Tuning a nanobody against Rhodothermus IscA

The starting design is a 122-residue nanobody modelled against the Fe-S cluster assembly iron-binding protein IscA from Rhodothermus. All structures and binding outcomes here are computational estimates, and none has been measured. Residues are numbered sequentially along each chain, without an antibody numbering scheme.

Target: MKLRLTERDLRLRLEADDLEMLRQTGRVELATPFDAQTAFTCTLRIDAQTAVPVAHLDGSRLTVLLPTDEARQWLDSDQIGIEARQSAGPNRTLKLLIEKDIGCRHKPQARPSDATVEH

Starting nanobody: EVQLVESGGGVVQPGRSLRLSCAASGFTFSEYGMHWVRQAPGKGLEWIGNIYVYGSTNYNPSLKSLVTISRDDSTNTLYLQMNSLRAEDTAIYYCARVGGNPYSKRLYLDYWGKGTLVTVSS

This is the structural model for those sequences.
């Protein structure tokens, strides 16, 4: 998963393995360690409680929430991405972009059909 | 303690339908994708299908017309509906939870039930 932050935009780009992680577990994460004790993390999570896509920053932890129905529509279709906006203070808006990173039209999908773990 | 308990197995006649249940406990069920897998006597594991956290399903193409997977997140229960059962459907049926390392993007079935036996015979 790739993250781009600007003063006005938060963009997540998901490759095939990120998309499958999100489908199967409801979440996908990136982490960048800065030293032995601290890391920046960004988690994209499907959430049954949120009404709209929203981003929360708590210290070094960025969490992006997707409503369940919107995530289903996006993940089950050819729709490239989700766009949303949130207030970032008085007269300030943060634009959210959550997108599939589809580089090759014929790229094989990673499905769990052959990935079952022996008991 | 993650636990998965299958139920609803037994002896059934060919052509009948059967619904299996998988009761989940020890984790937030609504946050996990779930799978059904079976093992016929003397055979390897055969994937039946899965259900995503958001409710969409995928099936083994050879079984797609015969099976339906559903989930009830309010009761932490996974279901497998099987129709038009044949002798070749005799197997131990397992439910399994999808686990993964979010950093490495590796997915695997991390917890399995003990299985429930379905025997299709006259």
């Amino acid at each position: 998963m790739k993250l781009r932050l600007t003063e006005r935009d938060l963009r997540l780009r998901l490759e095939a393995d990120d998309l499958e992680m999100l489908r199967q577990t409801g979440r996908v994460e990136l982490a960048t360690p800065f030293d032995a004790q601290t890391a920046f993390t960004c988690t994209l999570r499907i959430d049954a409680q949120t009404a709209v896509p929203v981003a929360h920053l708590d210290g070094s932890r960025l969490t992006v929430l997707l409503p369940t129905d919107e995530a289903r529509q996006w993940l089950d279709s050819d729709q490239i991405g989700i766009e949303a906006r949130q207030s970032a203070g008085p007269n300030r808006t943060l634009k959210l972009l959550i997108e599939k990173d589809i580089g090759c039209r014929h790229k094989p999908q990673a499905r769990p059909s052959d990935a079952t773990v022996e008991h | 303690e993650v636990q998965l308990v299958e139920s609803g197995g037994g002896v059934v006649q060919p052509g009948r339908s059967l619904r299996l249940s998988c009761a989940a406990s020890g984790f937030t069920f609504s946050e996990y994708g779930m799978h059904w897998v079976r093992q016929a006597p003397g055979k390897g594991l055969e994937w039946i299908g899965n259900i995503y956290v958001y409710g969409s399903t995928n099936y083994n193409p050879s079984l797609k017309s015969l099976v339906t997977i559903s989930r009830d997140d309010s009761t932490n229960t996974l279901y497998l509906q099987m129709n038009s059962l044949r002798a070749e459907d005799t197997a131990i049926y397992y439910c399994a939870r999808v686990g993964g390392n979010p950093y490495s993007k590796r997915l695997y079935l991390d917890y399995w039930g003990k299985g429930t036996l379905v025997t299709v015979s006259s």

The nanobody gathers around target Q24, which hydrogen-bonds with binder G33 and H35 and lies against binder Y52, V98 and L107. In CDR2, Y54 rests among target R23, R72, L75 and D76. In CDR3, K105 forms a salt bridge with target D18. Each mutant carries substitutions in the nanobody and is compared with the template, the best design so far.

Problem: What happens with N58Q and L109F?

Solution: The mutant is about as likely to bind, by the model, and the template stays. Neither amide at position 58 holds the target, and residue 109 only grazes target V117 as either leucine or phenylalanine.

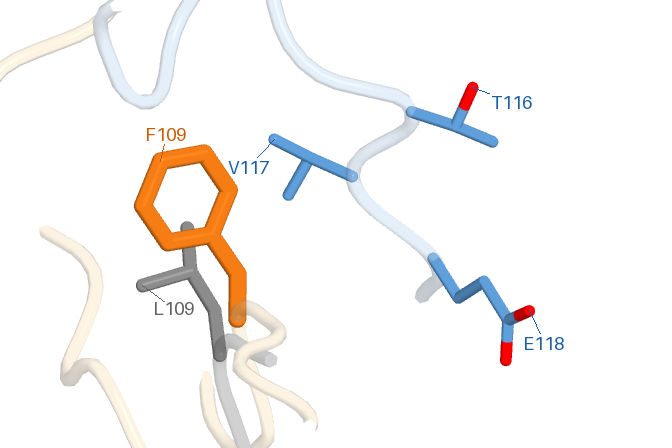
L109F near target T116, V117 and E118, with the old side chain gray, the new one orange and target residues blue. Here and below, any dashes link polar atoms that lie close in one sampled model; the text counts only contacts that most of the models share.

Problem: How do E31D, Y52F, V98I and L109F fare together?

Solution: Predicted binding is essentially unchanged, so none is kept. F52 still lies against target R23 and Q24, and I98 against Q24, suggesting that the tyrosine hydroxyl at 52 is dispensable here.

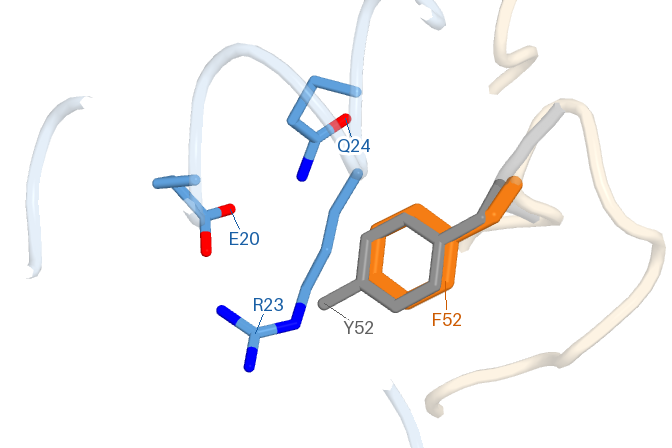
Y52F beside target E20, R23 and Q24.

Problem: What follows from E31L and H35M in CDR1?

Solution: The model finds binding about equally likely, and the template stands. Residue 31 remains peripheral. Methionine gives up H35's hydrogen bond to target Q24 and its contact with target P112, so those interactions appear nonessential.

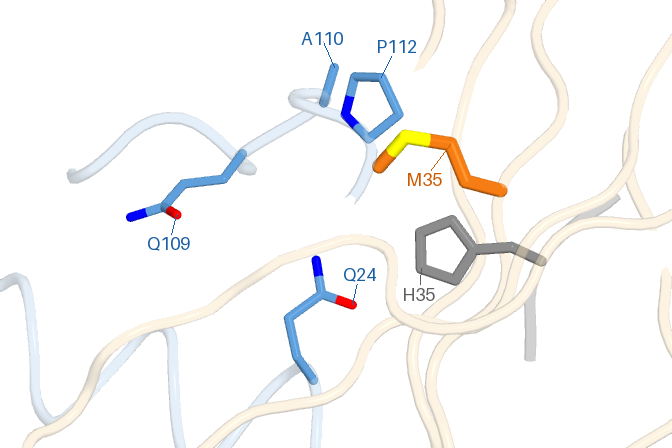
H35M with target Q24, Q109, A110 and P112.

Problem: What do Y52D and S56H do to CDR2?

Solution: This mutant is far less likely to bind, by the model, and cannot be placed reliably. It replaces the ring lying on target R23 and Q24 with a short acid, and the serine bonded to target D76 with a bulkier histidine. Either could be responsible.

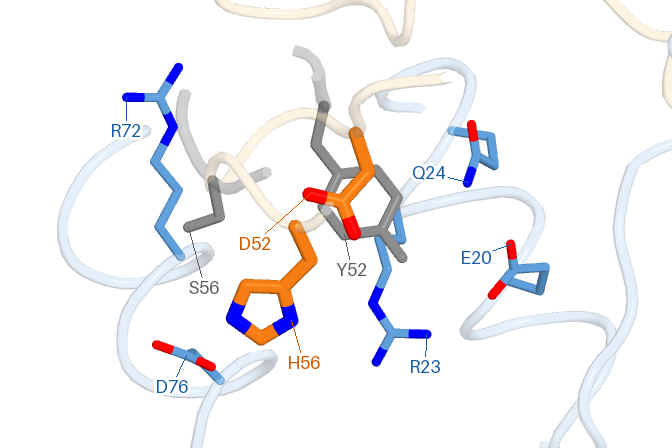
Y52D and S56H with target E20, R23, Q24, R72 and D76.

Problem: How does E31D with N58R compare?

Solution: Binding becomes more likely in the model, and this mutant is the new template. Unlike asparagine, the long arginine reaches target V117. The nanobody resettles, gaining a backbone hydrogen bond from V53 to target R23, while binder W112 leaves V117. D31 stays marginal, which points toward R58, although neither substitution is tested alone.

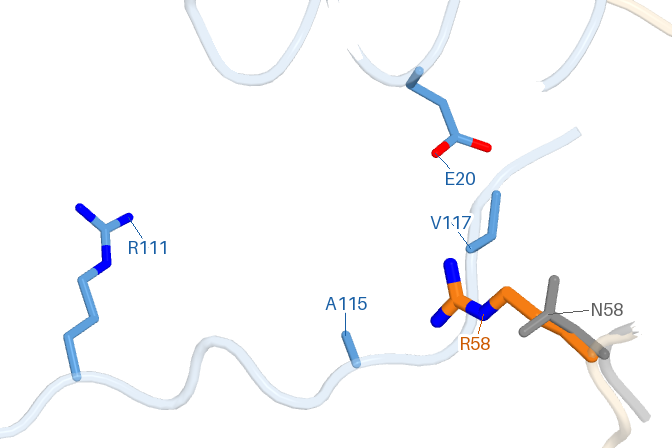
N58R with target E20, R111, A115 and V117.

Problem: What comes of G33A, Y52W, R58P and Y103R?

Solution: The model rates the mutant less likely to bind. A33 keeps its backbone bond to target Q24, and R103 gains a salt bridge with target E29. However, the nanobody moves, W52 trades target Q24 for P112, and P58 loses target V117. A new salt bridge does not guarantee a better design.

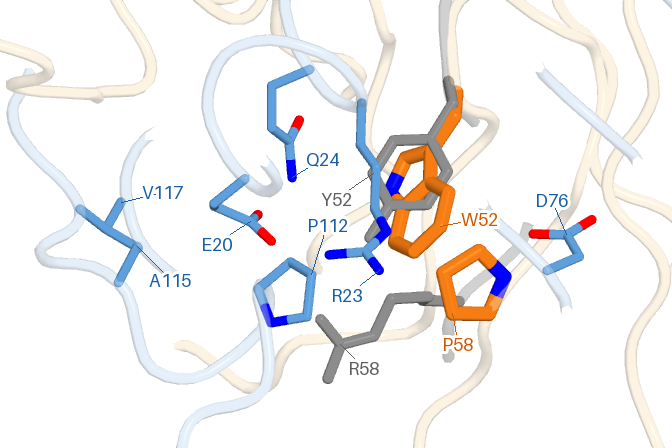
Y52W and R58P among target E20, R23, Q24, D76, P112 and V117.

Problem: What if two tyrosines become valines, Y52V and Y54V?

Solution: Modelled binding is far less likely, with no dependable placement. In the template, the rings together cover target R23, Q24, R72, L75 and D76, and Y54 hydrogen-bonds to D76. Short, branched valines probably cannot span that surface.

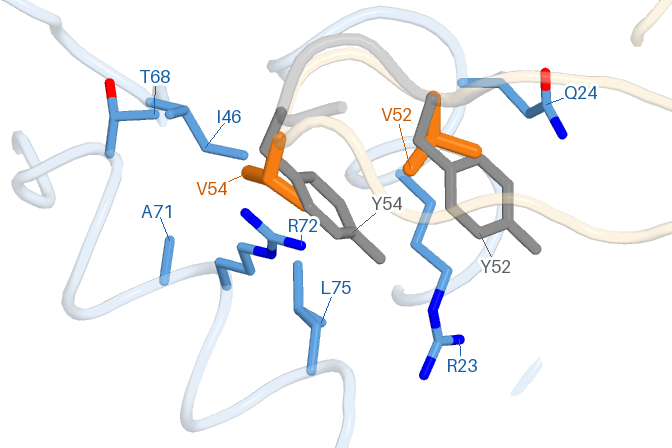
Y52V and Y54V with target R23, Q24, I46, R72 and L75.

Problem: How does the template respond to Y52E and K105D?

Solution: It becomes much less likely to bind, by the model, which finds no convincing arrangement. The ring at 52 is gone, and an acid replaces the lysine that sits by target D17 and pairs with D18. Lost packing and charge repulsion are both plausible causes.

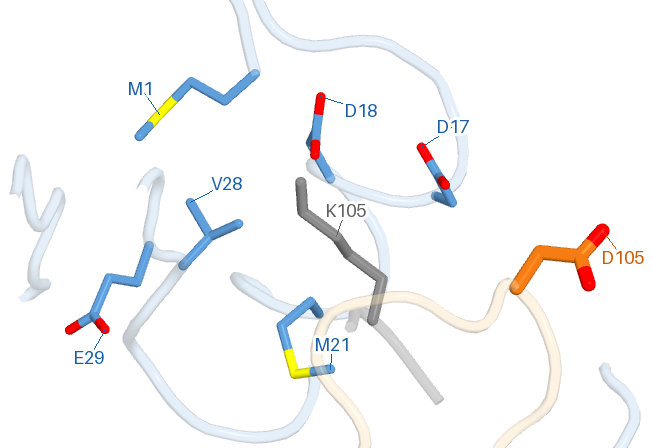
K105D laid onto the template's pose, near target D17, D18, M21 and V28.

Problem: What is the effect of G33K, Y52F, R58E and L107Y?

Solution: The predicted chance of binding falls sharply, and the complex is too uncertain to read. Y52F was tolerated earlier, so suspicion falls on the others. K33 and Y107 may crowd target Q24, while E58 reverses the charge of the arginine that reaches target V117.

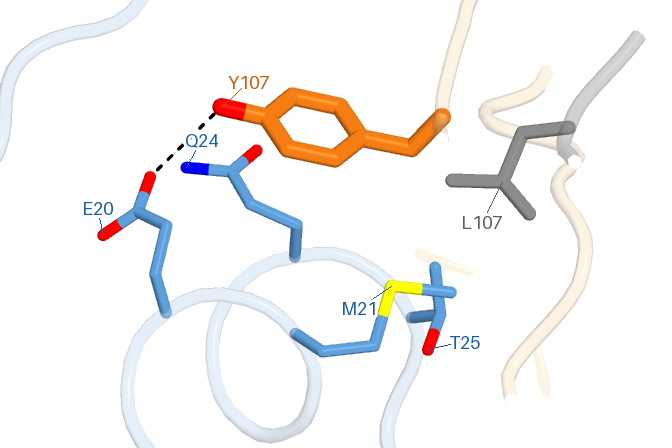
L107Y beside target E20, M21, Q24 and T25.

Problem: Where do G33I and V53H lead?

Solution: They give a mutant far less likely to bind, by the model, with no trustworthy pose. Binder G33 and V53 bond backbone to backbone with target Q24 and R23, respectively. Isoleucine in place of glycine may obstruct this close approach, though the histidine could contribute too.

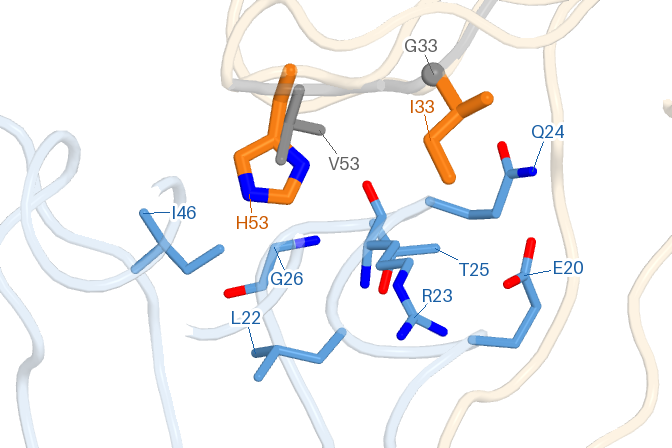
G33I and V53H laid onto the template's pose, near target R23, Q24, T25 and G26.

Problem: What happens with R58N and P102L?

Solution: Binding is predicted to be less likely. The nanobody shifts, and N58 meets target A110 instead of V117. Proline 102 lies on target R27 and V28 and bonds to the backbone of E29, whereas leucine only brushes E29. The two effects cannot be separated here.

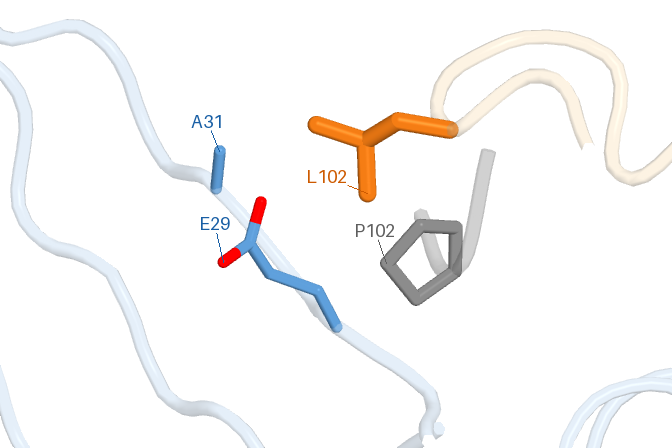
P102L near target E29 and A31, with the template laid onto the mutant's pose.

Problem: How do V53Q and Y103W fare?

Solution: The model judges this pair less likely to bind. Q53 preserves valine's contacts with target R23, T25 and G26. W103 keeps target A31 but loses L30, while binder Y54 gains target I46. These small differences do not clearly explain the decline.

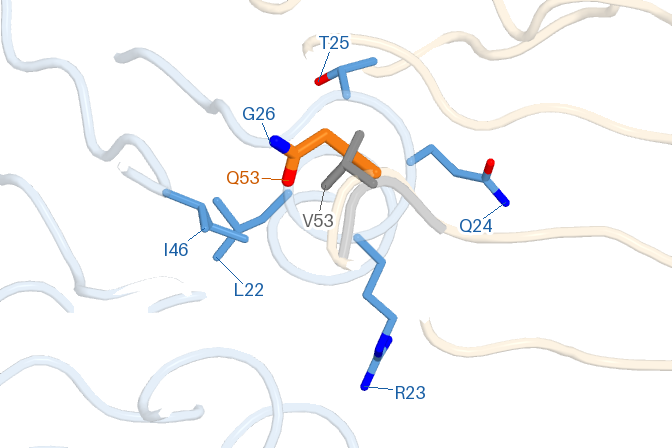
V53Q with target R23, Q24, T25, G26 and I46.

Problem: What do two phenylalanines, K105F and L107F, bring to CDR3?

Solution: They make binding less likely, by the model. F105 cannot form the salt bridge to target D18 and also loses D17 and M21. F107 keeps leucine's partners, but the nanobody moves and the backbone bonds from G33 and V53 to the target disappear. Both lost charge and added bulk may matter.

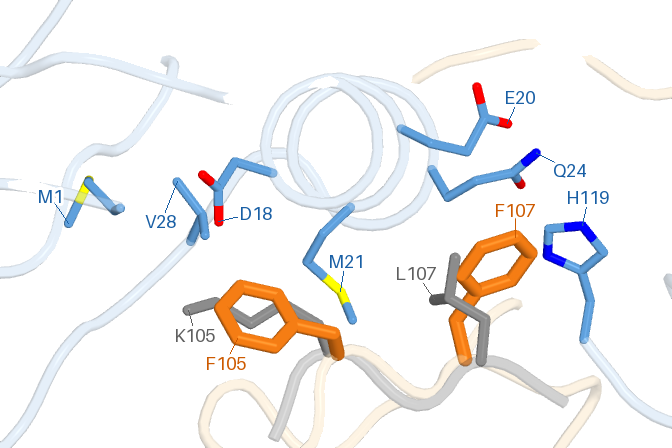
K105F and L107F with target D18, E20, M21, Q24 and V28.

Problem: What about two tryptophans, Y54W and L107W?

Solution: The mutant is computed to be less likely to bind. W54 adds target I46 but drops the hydrogen bond to R72, and W107 exchanges target E20 for A115. Binder G33 and V53 again lose their backbone bonds, suggesting that larger rings prop the loops away from the helix.

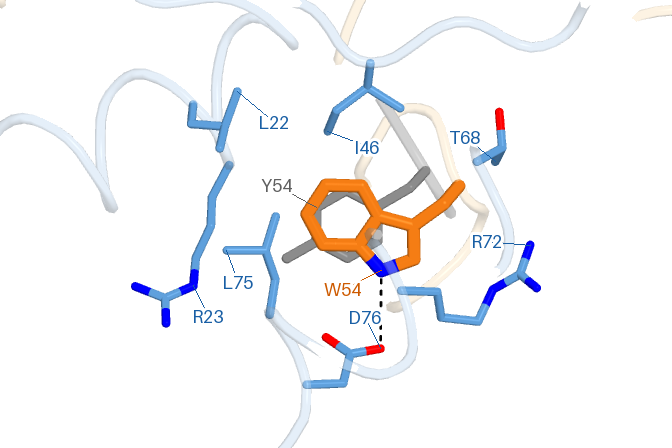
Y54W among target R23, I46, R72, L75 and D76.

Problem: How does P102L behave alongside Y32H?

Solution: This mutant is more likely to bind, by the model, and becomes the template. H32 only skims target Q24, as tyrosine did. In an adjusted pose, residue 102 gives up target R27, V28 and E29 for the hydrophobic M21, a reasonable partner for leucine. Since P102L also appeared in a poorer mutant, its value may depend on its company.

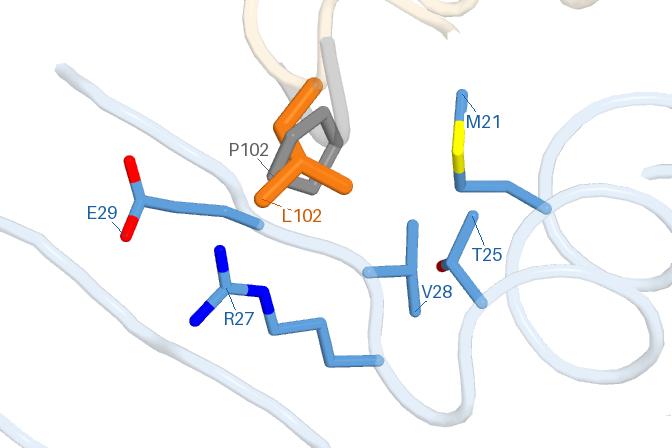
P102L with target M21, T25, R27, V28 and E29.

Problem: What results from D31E and N50D?

Solution: The modelled likelihood of binding holds level, and neither is carried forward. Both positions previously made only glancing contact. Now E31 forms a salt bridge with target R27, D50 hydrogen-bonds to target Q24, and binder R58 pairs with target E20. The cost of stripping water from these charges may offset the gains.

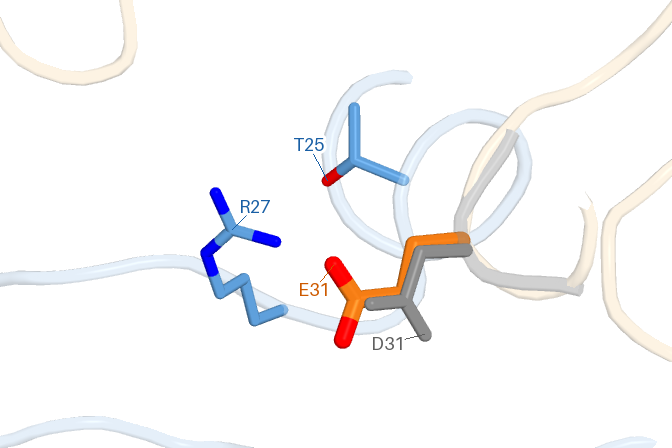
D31E beside target T25 and R27.

Problem: What do T57A, G99A, N101D and Y103E do together?

Solution: By the model, the mutant is more likely to bind, and all four enter the template. Positions 57, 99 and 103 have no lasting hold on the target before or after, and 101 only grazes target M21. The nanobody settles differently, restoring V53 against target G26 and K105 against target D17. The benefit may be indirect, perhaps through loop shape, and no single substitution can claim it.

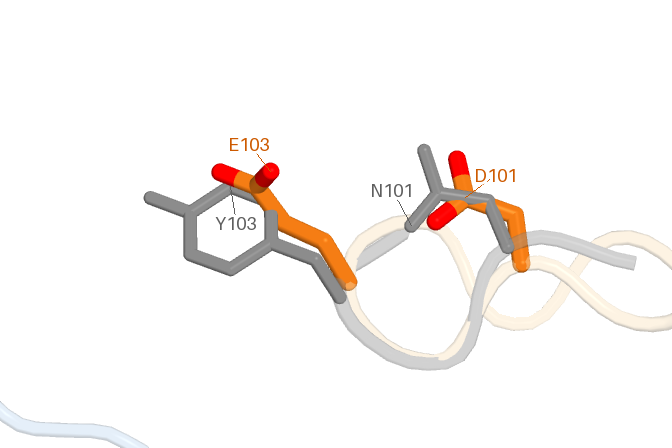
N101D and Y103E, with no target residue close enough to draw.

Problem: How does a mutant with D31E, H32D, Y52H and Y54H compare?

Solution: It is far less likely to bind in the model. The nanobody lands elsewhere, with E31 at target K95, D32 at target R85, and the new histidines around target Q79, I80, I82 and E83. The smaller, more polar rings may fail to hold the original site around target R23, although the CDR1 substitutions could share the blame.

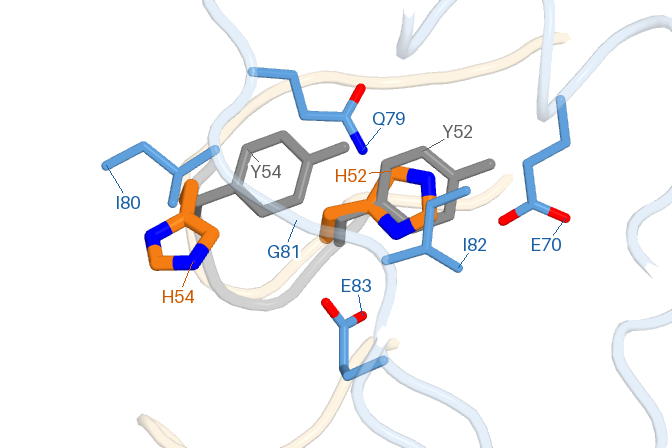
Y52H and Y54H near target Q79, I80, I82 and E83, with the template laid onto the mutant's pose.

The best design carries E31D, Y32H, T57A, N58R, G99A, N101D, P102L and Y103E. By the model, it is far more likely to bind than the starting nanobody, and its interface is predicted with confidence.

Final nanobody: EVQLVESGGGVVQPGRSLRLSCAASGFTFSDHGMHWVRQAPGKGLEWIGNIYVYGSARYNPSLKSLVTISRDDSTNTLYLQMNSLRAEDTAIYYCARVAGDLESKRLYLDYWGKGTLVTVSS

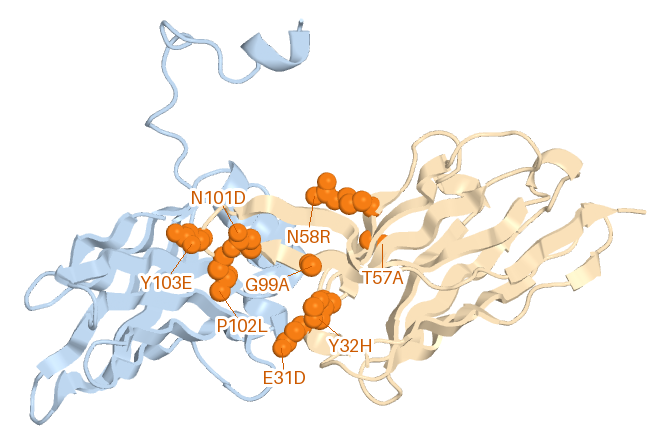
The final complex, with the target pale blue, the nanobody pale orange and side chains that differ from the start as orange spheres.

The predictions favor a binder that fits closely around the target helix running from D17 to T25. Glycine at binder position 33 and valine at 53 suit the backbone bonds to target Q24 and R23. Position 52 favors tyrosine or phenylalanine against those same residues. Tyrosine at 54 covers target R23, R72 and L75, and joins binder S56 in hydrogen-bonding to target D76. In CDR3, the favored set is valine or isoleucine at 98 against target Q24, a positive lysine at 105 facing target D17 and D18, and leucine at 107 over target E20, M21 and Q24. Binder L102 ends up against target R27 and E29.

The predictions disfavor mutants with small or acidic residues at 52, bulk at 33, aromatic rings at 107, or replacements for Y54 or K105, though each was tried only alongside other substitutions. Arginine at 58 is worth retaining too, since every mutant that removes it fares worse. The predicted gains come from keeping the central contacts and varying the residues around them, and extra salt bridges alone are no assurance of improvement.